# Mutating a nanobody against a helical surface of LexA

The site on the gammaproteobacterial repressor LexA poses a mixed chemical problem: leucine, methionine, proline and glycine lie among lysines, glutamates and other polar residues. A binder has to cover the nonpolar surface while leaving the nearby charges either paired or exposed to water.

Target sequence: MAKKRTGVKKTEPAYTPKQGQYLAFIHHYQKLHGVAPAQADIQKYFKVTPPTVHGMLLKLEEKRYIRRQPGVARSIEILLPEKDIPDLK

Starting nanobody (VHH): QVQLQESGGGLVQPGGSLRLSCAASGFTFSKHIMYWVRQAPEKGLEWVSTISSDGGRTYYKDSVKGRFTVSRDNAKNTLYLQMNSLKPEDAAQYYCARDDDDDAELIYRGQGTQVTVSS

Predicted structure:
């Protein structure tokens, strides 16, 4: 396939629907509370267990949709433009 | 096909140690998040530990922190769990699992390895 330009073109985001919902929650939480959610906040919202949150945050970080500081609570930063973040369902 | 093979279980006295191994094949091991889970008789699966694909981040269930250490050798396609200061409550069938490709769901393929802690 031909290489696509990133960040400027109107293409569908590469994230899965579930990955998108995690991004949406992180964004919404930051808007409401002024700080990033802790992993426990994500667990409570999605009603999932710690390994599910560990794995999802690691995947979002590997895909460079987020960054965070190792060992620092509430350090998640979304790297996508707001327009690319889906609505929270 | 994805294959996971656990080994290293056995009978140990309280306070003893065991090192579990999980040999992986059929996928690019170094690209996957790995997990240890366990199951005691008549209980559900219980998460024990998570390790990132490069080994740089590790997570533990609170009751095993300080006693268990998860590690991996990506050159050998092998996941490890060093278990120290074993307690009767640690007795279980231990399984490794990998993530799925997209959404971090746990995938189990092995038969597990039994850890028994004598009273």

All structures and outcomes here are computed predictions rather than measurements, and real binding may differ. Residues are numbered sequentially along each chain, not by an antibody scheme. Each step mutates the template, meaning the best design so far.

At the start, the nanobody's CDR1, CDR2 and framework Trp47 cover the region around LexA Pro51, His54 and Leu58. Its acidic CDR3 reaches LexA Lys18 and Lys59.

## Step 1: S52T and D99M

With S52T and D99M, predicted affinity decreases sharply. In the template, Ser52 rests against LexA Leu58, and Asp99 forms a salt bridge with LexA Lys59. Threonine adds a branch and methionine removes the charge, but the variant has no reliable pose to show which matters. The starting design remains the template.

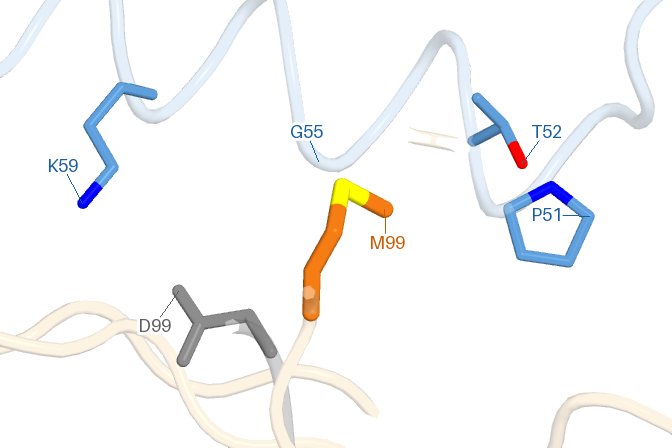
D99M near LexA Gly55 and Lys59, with the old side chain in gray, the new one in orange and target residues in blue. Dashes in these pictures mark polar contacts in a single prediction; the text goes by what most predictions agree on, which may be fewer bonds.

## Step 2: Y59F, D99M and I107A

Together, Y59F, D99M and I107A are predicted to boost binding greatly. In CDR2, Phe59 keeps the tyrosine's contact with LexA His54 and adds Leu58. In CDR3, Met99 trades the salt bridge for packing against LexA Gly55 and Lys59, plausibly because glycine leaves room and lysine offers a hydrocarbon stem. Nanobody position 107 has no stable contact before or after.

The pose also shifts. Nanobody Ile33 moves from LexA Gly55 to Lys59 and Glu62, and the backbone of nanobody Ser53 gains a hydrogen bond to that glutamate. Nanobody Tyr35 and Trp47 lose their packing against LexA Pro51 and Pro50, respectively. Methionine at 99 is evidently acceptable in this setting, although no single mutation can be credited. All three enter the template.

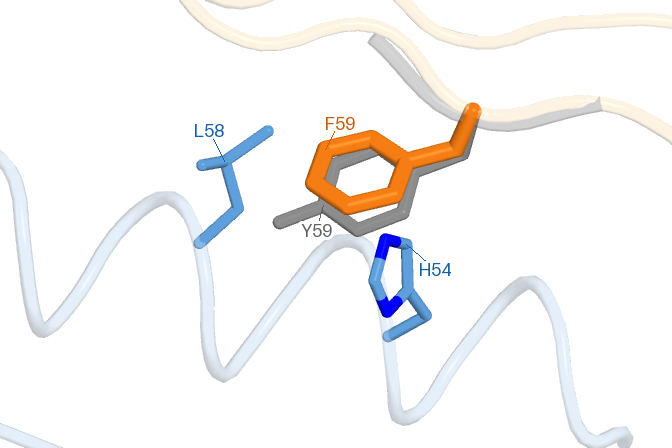
Y59F beside LexA His54 and Leu58, with the old binder superimposed on the new pose.

## Step 3: R57L and A104D

R57L and A104D make the modelled interface deteriorate severely, leaving no dependable pose. The template's Arg57 lies against LexA Leu58 and pairs with Glu61, despite the nearby positive charge of LexA Arg68. Its Ala104 fits against LexA Thr52, Gly55 and Met56. Leucine cannot keep the salt bridge, and aspartate probably puts a charge in a tight, uncharged spot. Neither is kept.

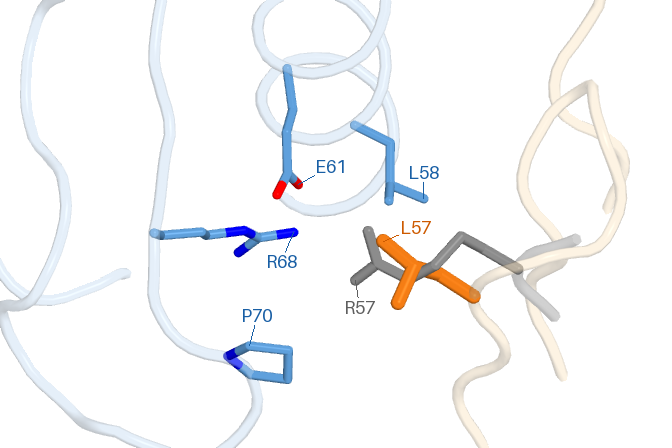
R57L among LexA Leu58, Glu61, Arg68 and Pro70.

## Step 4: F59Y, D102E and A104N

After F59Y, D102E and A104N, predicted affinity decreases steeply, and the template stands. Its Asp102 hydrogen bonds to LexA Thr16 and the backbone of Lys18, near the start of a helix, where a carboxylate is often well suited. Glutamate may be too long for this arrangement. Asparagine may also crowd the Ala104 site, while tyrosine returns a hydroxyl near LexA Leu58. The variant's placement is too uncertain to separate these effects.

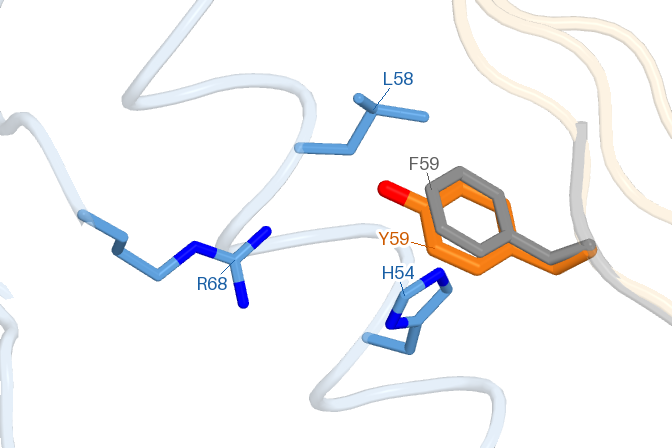
F59Y near LexA His54, Leu58 and Arg68, with the variant overlaid on the template's pose.

## Step 5: I33E and F59Q

The pair I33E and F59Q is predicted to diminish binding strongly and is dropped. In the template, Ile33 touches LexA Leu58, Lys59 and Glu62, while Phe59 covers LexA His54 and Leu58. No clear pose emerges, but polar replacements would be expected to cover the leucine poorly, and the new glutamate may repel LexA Glu62.

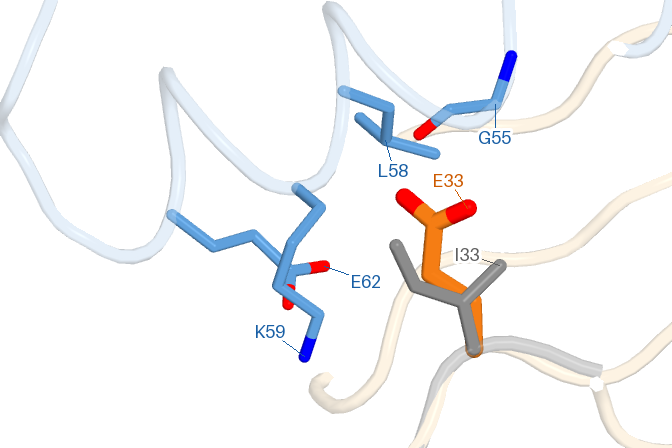
I33E beside LexA Leu58, Lys59 and Glu62, drawn in the template's pose.

## Step 6: T50V, R57T and D102H

With T50V, R57T and D102H, the modelled interface deteriorates greatly. Nanobody Thr50 only grazes LexA Leu58, whereas Val50 meets LexA Pro51. Thr57 retains contact with LexA Leu58 but loses the salt bridge to Glu61. His102 still touches LexA Thr16, without the aspartate's hydrogen bonds.

Elsewhere in the nanobody, Asp101 loses its bonds to LexA Gln19 and Lys59, and Ala104 leaves LexA Gly55. Framework Trp47 gains packing against LexA Pro50 and His54, which apparently cannot offset the lost polar interactions. The template is unchanged.

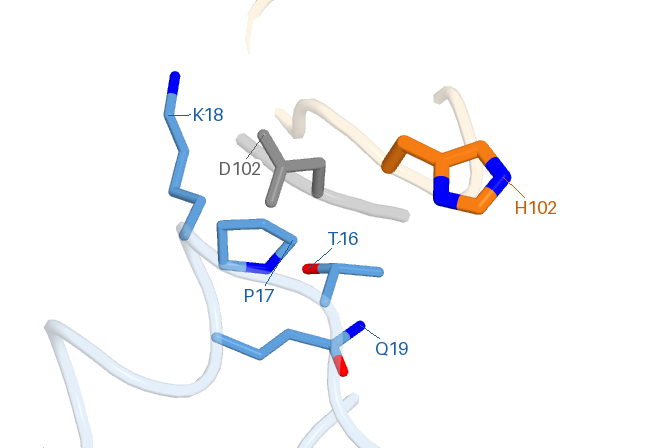
D102H beside LexA Thr16, Pro17, Lys18 and Gln19.

## Step 7: I33L, S52D and D101N

Introducing I33L, S52D and D101N decreases predicted affinity by a wide margin, so none is carried forward. Leucine reshapes the side chain facing LexA Leu58, Lys59 and Glu62, and Asp52 brings a charge to where serine meets LexA Leu58. Asn101 gives up the charge that pairs with LexA Lys59. Any of these could contribute, and the variant has no settled pose.

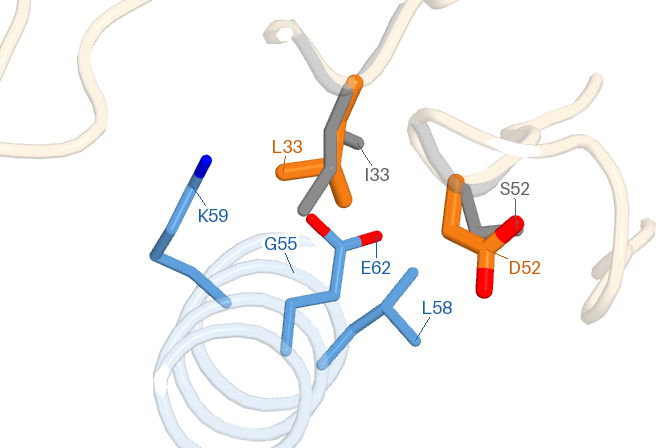
I33L and S52D near LexA Leu58, Lys59 and Glu62, superimposed on the template's pose.

## Step 8: R57E and D102Y

R57E with D102Y is predicted to diminish binding severely. Glutamate at nanobody position 57 might suit LexA Arg68, but it would turn the attraction to LexA Glu61 into repulsion. Tyrosine puts a bulky ring in place of the carboxylate bonded to LexA Thr16 and Lys18. These explanations are tentative because the variant cannot be placed reliably. The template stays.

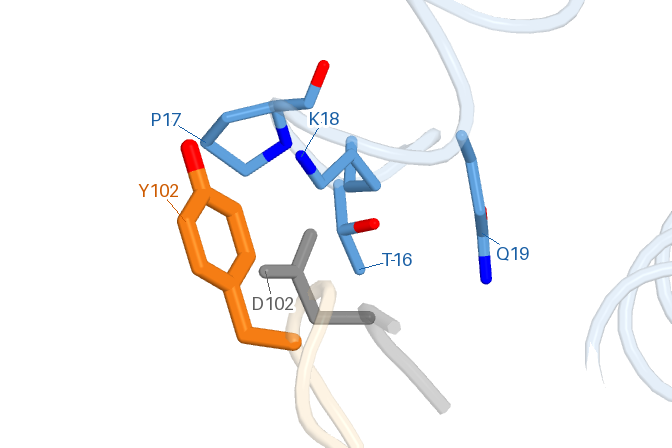
D102Y near LexA Thr16 and Lys18, overlaid on the template's pose.

## Step 9: F59Y and A104G

Under F59Y and A104G, predicted affinity decreases. Tyr59 keeps the contact with LexA Leu58 but loses His54. Gly104 only brushes LexA Thr52 and Met56, whereas alanine packs against both and Gly55. Nanobody Asp102 also loses its packing against LexA Lys18. The alanine methyl may help to seat CDR3, though the tyrosine could share in the loss. Both mutations are discarded.

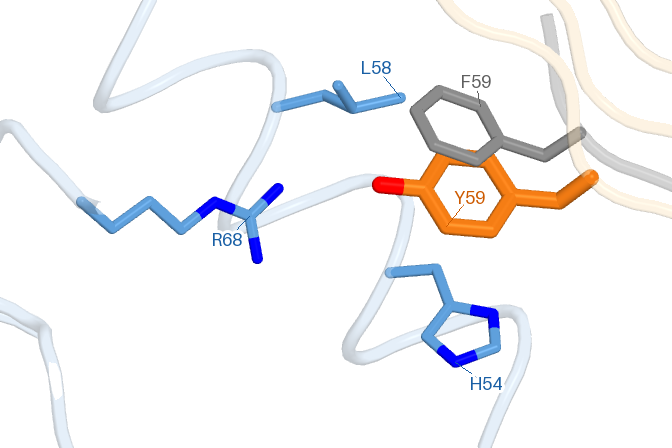
F59Y with LexA His54, Leu58 and Arg68.

## Step 10: I33W, D101N and D102V

When I33W, D101N and D102V are combined, the modelled interface deteriorates sharply and the pose becomes uncertain. Tryptophan may be too large for the isoleucine's place beside LexA Leu58 and Glu62. The other mutations remove the CDR3 carboxylates that engage LexA Lys59, Thr16 and the Lys18 backbone. The template is retained.

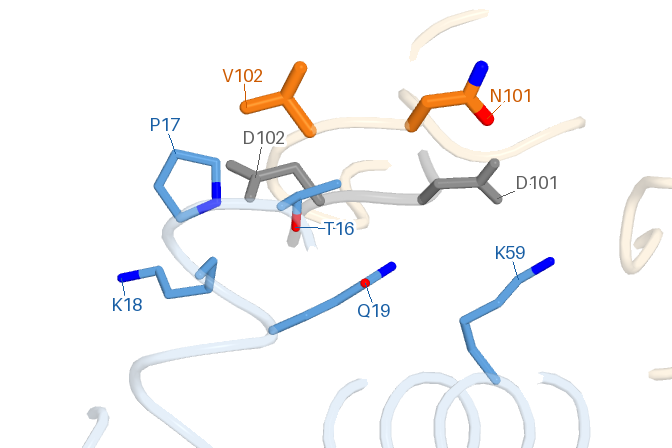
D102V and D101N near LexA Thr16, Lys18, Gln19 and Lys59, placed in the template's pose.

## Step 11: R57L, D102Y and A104H

R57L, D102Y and A104H bring a large decrease in predicted affinity and are set aside. The first two remove the side chains that bond to LexA Glu61 and Thr16, and histidine probably overfills the alanine's space against LexA Thr52, Gly55 and Met56. Without a trustworthy pose, the new contacts are unknown.

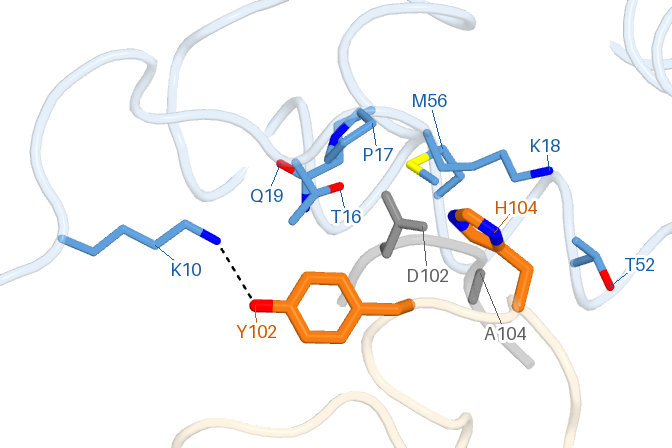
D102Y and A104H with LexA Thr16, Lys18, Thr52 and Met56.

## Step 12: S52G and D54N

With S52G and D54N, predicted affinity increases. Ser52 packs against LexA Leu58, whereas Gly52 only skims that leucine and LexA Glu62. Nanobody position 54 has no persistent contact in either form, so the contacts do not explain the gain. Glycine may let CDR2 settle more easily, or asparagine may reduce repulsion from LexA Glu61 and Glu62. Both mutations join the template.

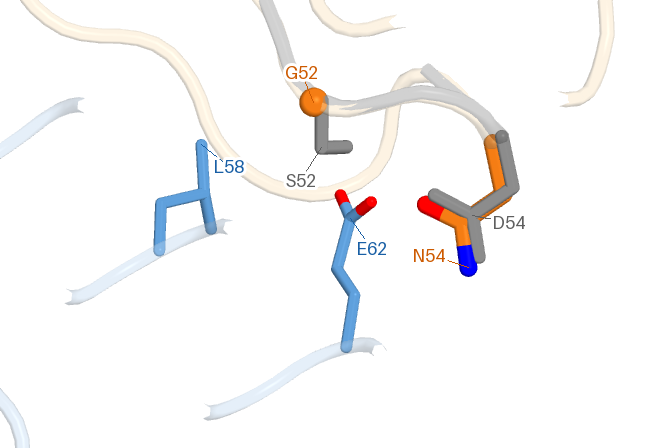
S52G and D54N with LexA Leu58 and Glu62.

## Step 13: T50V, F59L and D102S

The combination of T50V, F59L and D102S is predicted to diminish binding greatly and is not adopted. In the new template, Thr50 has little contact, Phe59 rests on LexA His54, and Asp102 still bonds to LexA Thr16 and Lys18. Leucine lacks a flat ring to offer the histidine, and serine is shorter than aspartate and uncharged. Either may matter, but the pose is unresolved.

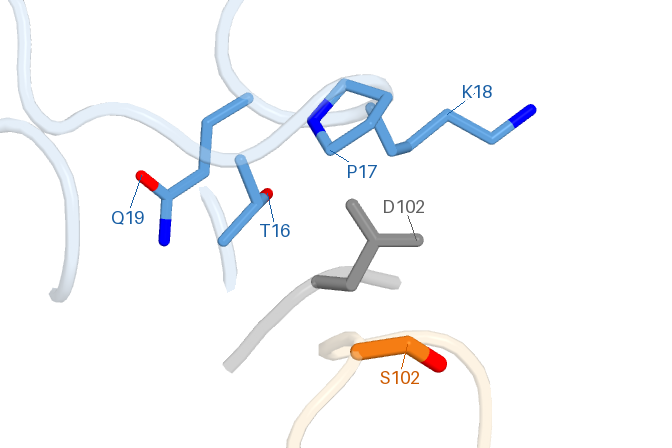
D102S beside LexA Thr16 and Lys18, shown in the template's pose.

## Step 14: F59Y and A104Y

Following F59Y and A104Y, the modelled interface deteriorates drastically, and the template stands. No reliable pose remains. A tyrosine ring is unlikely to fit where nanobody Ala104 meets LexA Thr52, Gly55 and Met56. F59Y, next to LexA His54, also appears in the milder loss of step 9, which hints that bulk at 104 adds to the cost, although the templates differ.

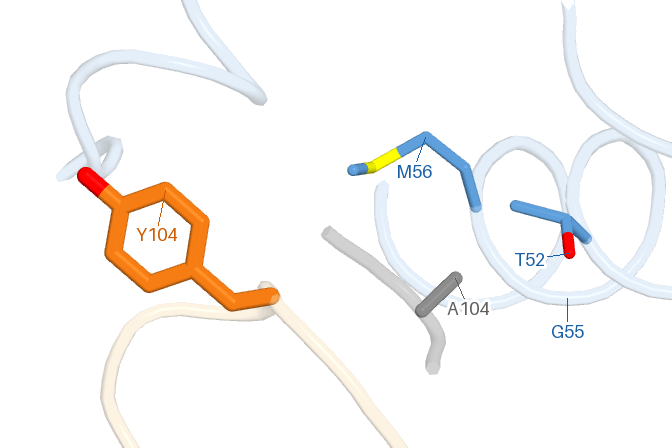
A104Y against LexA Thr52, Gly55 and Met56, overlaid on the template's pose.

## Step 15: D103G and E105R

D103G and E105R decrease predicted affinity steeply, and neither is kept. The template's Asp103 makes only glancing contact with LexA Lys18, Thr52 and Met56, while its Glu105 hydrogen bonds to LexA Thr52. The variant has no well-defined pose. Glycine may loosen CDR3, and the loss of negative charge probably suits the nearby target lysines poorly.

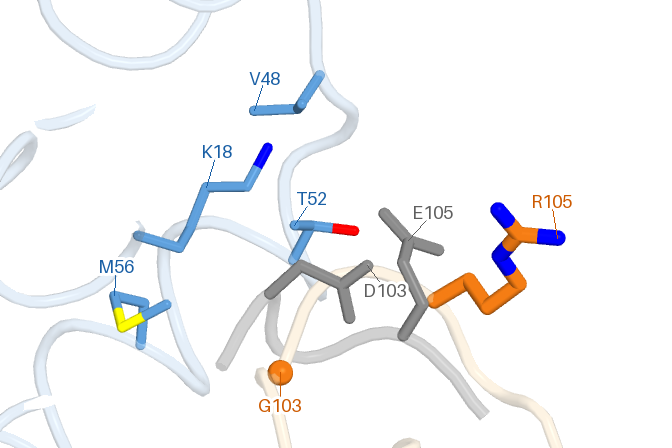
D103G and E105R near LexA Lys18, Val48, Thr52 and Met56.

## Step 16: Y35L, S53H and D102E

Y35L, S53H and D102E are together predicted to diminish binding sharply. Nanobody Tyr35 lightly touches LexA Pro51 and Gly55, and nanobody Ser53 bonds to LexA Glu62 through both backbone and side chain. Histidine may not reproduce the serine's geometry, and glutamate may again overreach at LexA Thr16. The pose is too uncertain to confirm either idea, and the template is unchanged.

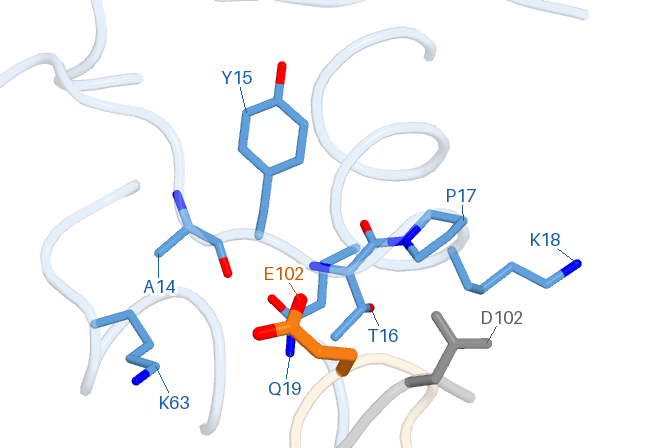
D102E near LexA Thr16, Lys18 and Gln19, superimposed on the template's pose.

## The resulting design

The best design is the template from step 12, which carries S52G, D54N, Y59F, D99M and I107A. Its predicted affinity is far higher than that of the starting nanobody, and its interface is modelled with confidence.

Final sequence: QVQLQESGGGLVQPGGSLRLSCAASGFTFSKHIMYWVRQAPEKGLEWVSTIGSNGGRTFYKDSVKGRFTVSRDNAKNTLYLQMNSLKPEDAAQYYCARMDDDDAELAYRGQGTQVTVSS

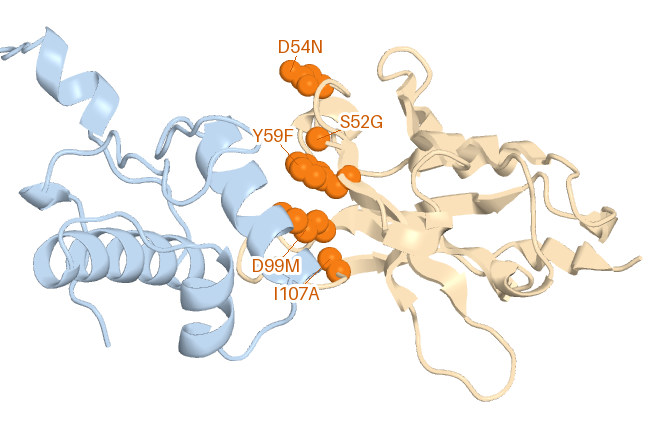
The final complex, with LexA in pale blue, the nanobody in pale orange and the side chains that differ from the start as orange spheres.

## What the predictions favor

Every step changes several residues, so preferences at single positions are inferences. Along the LexA helix from Thr52 to Glu62, the predictions favor nonpolar side chains of matched size. The nanobody places Ile33 by LexA Leu58, Phe59 on LexA His54, Met99 across LexA Gly55 and Lys59, and the small Ala104 against LexA Thr52, Gly55 and Met56.

Around this core, they favor closely matched polar partners. Nanobody Arg57 pairs with LexA Glu61, and nanobody Ser53 hydrogen bonds to LexA Glu62, with a small or neutral residue on either side (Gly52 and Asn54). CDR3 stays acidic, with Asp101 at LexA Lys59, Asp102 at LexA Thr16 and the Lys18 backbone, and Glu105 at LexA Thr52.

In the combinations tried, the predictions disfavor polar or reshaped replacements for the nanobody's Ile33 and Phe59, anything larger or smaller than alanine at 104, and the loss of Arg57. They also argue against stripping negative charge from nanobody positions 101 to 105, or replacing Asp102 even with glutamate.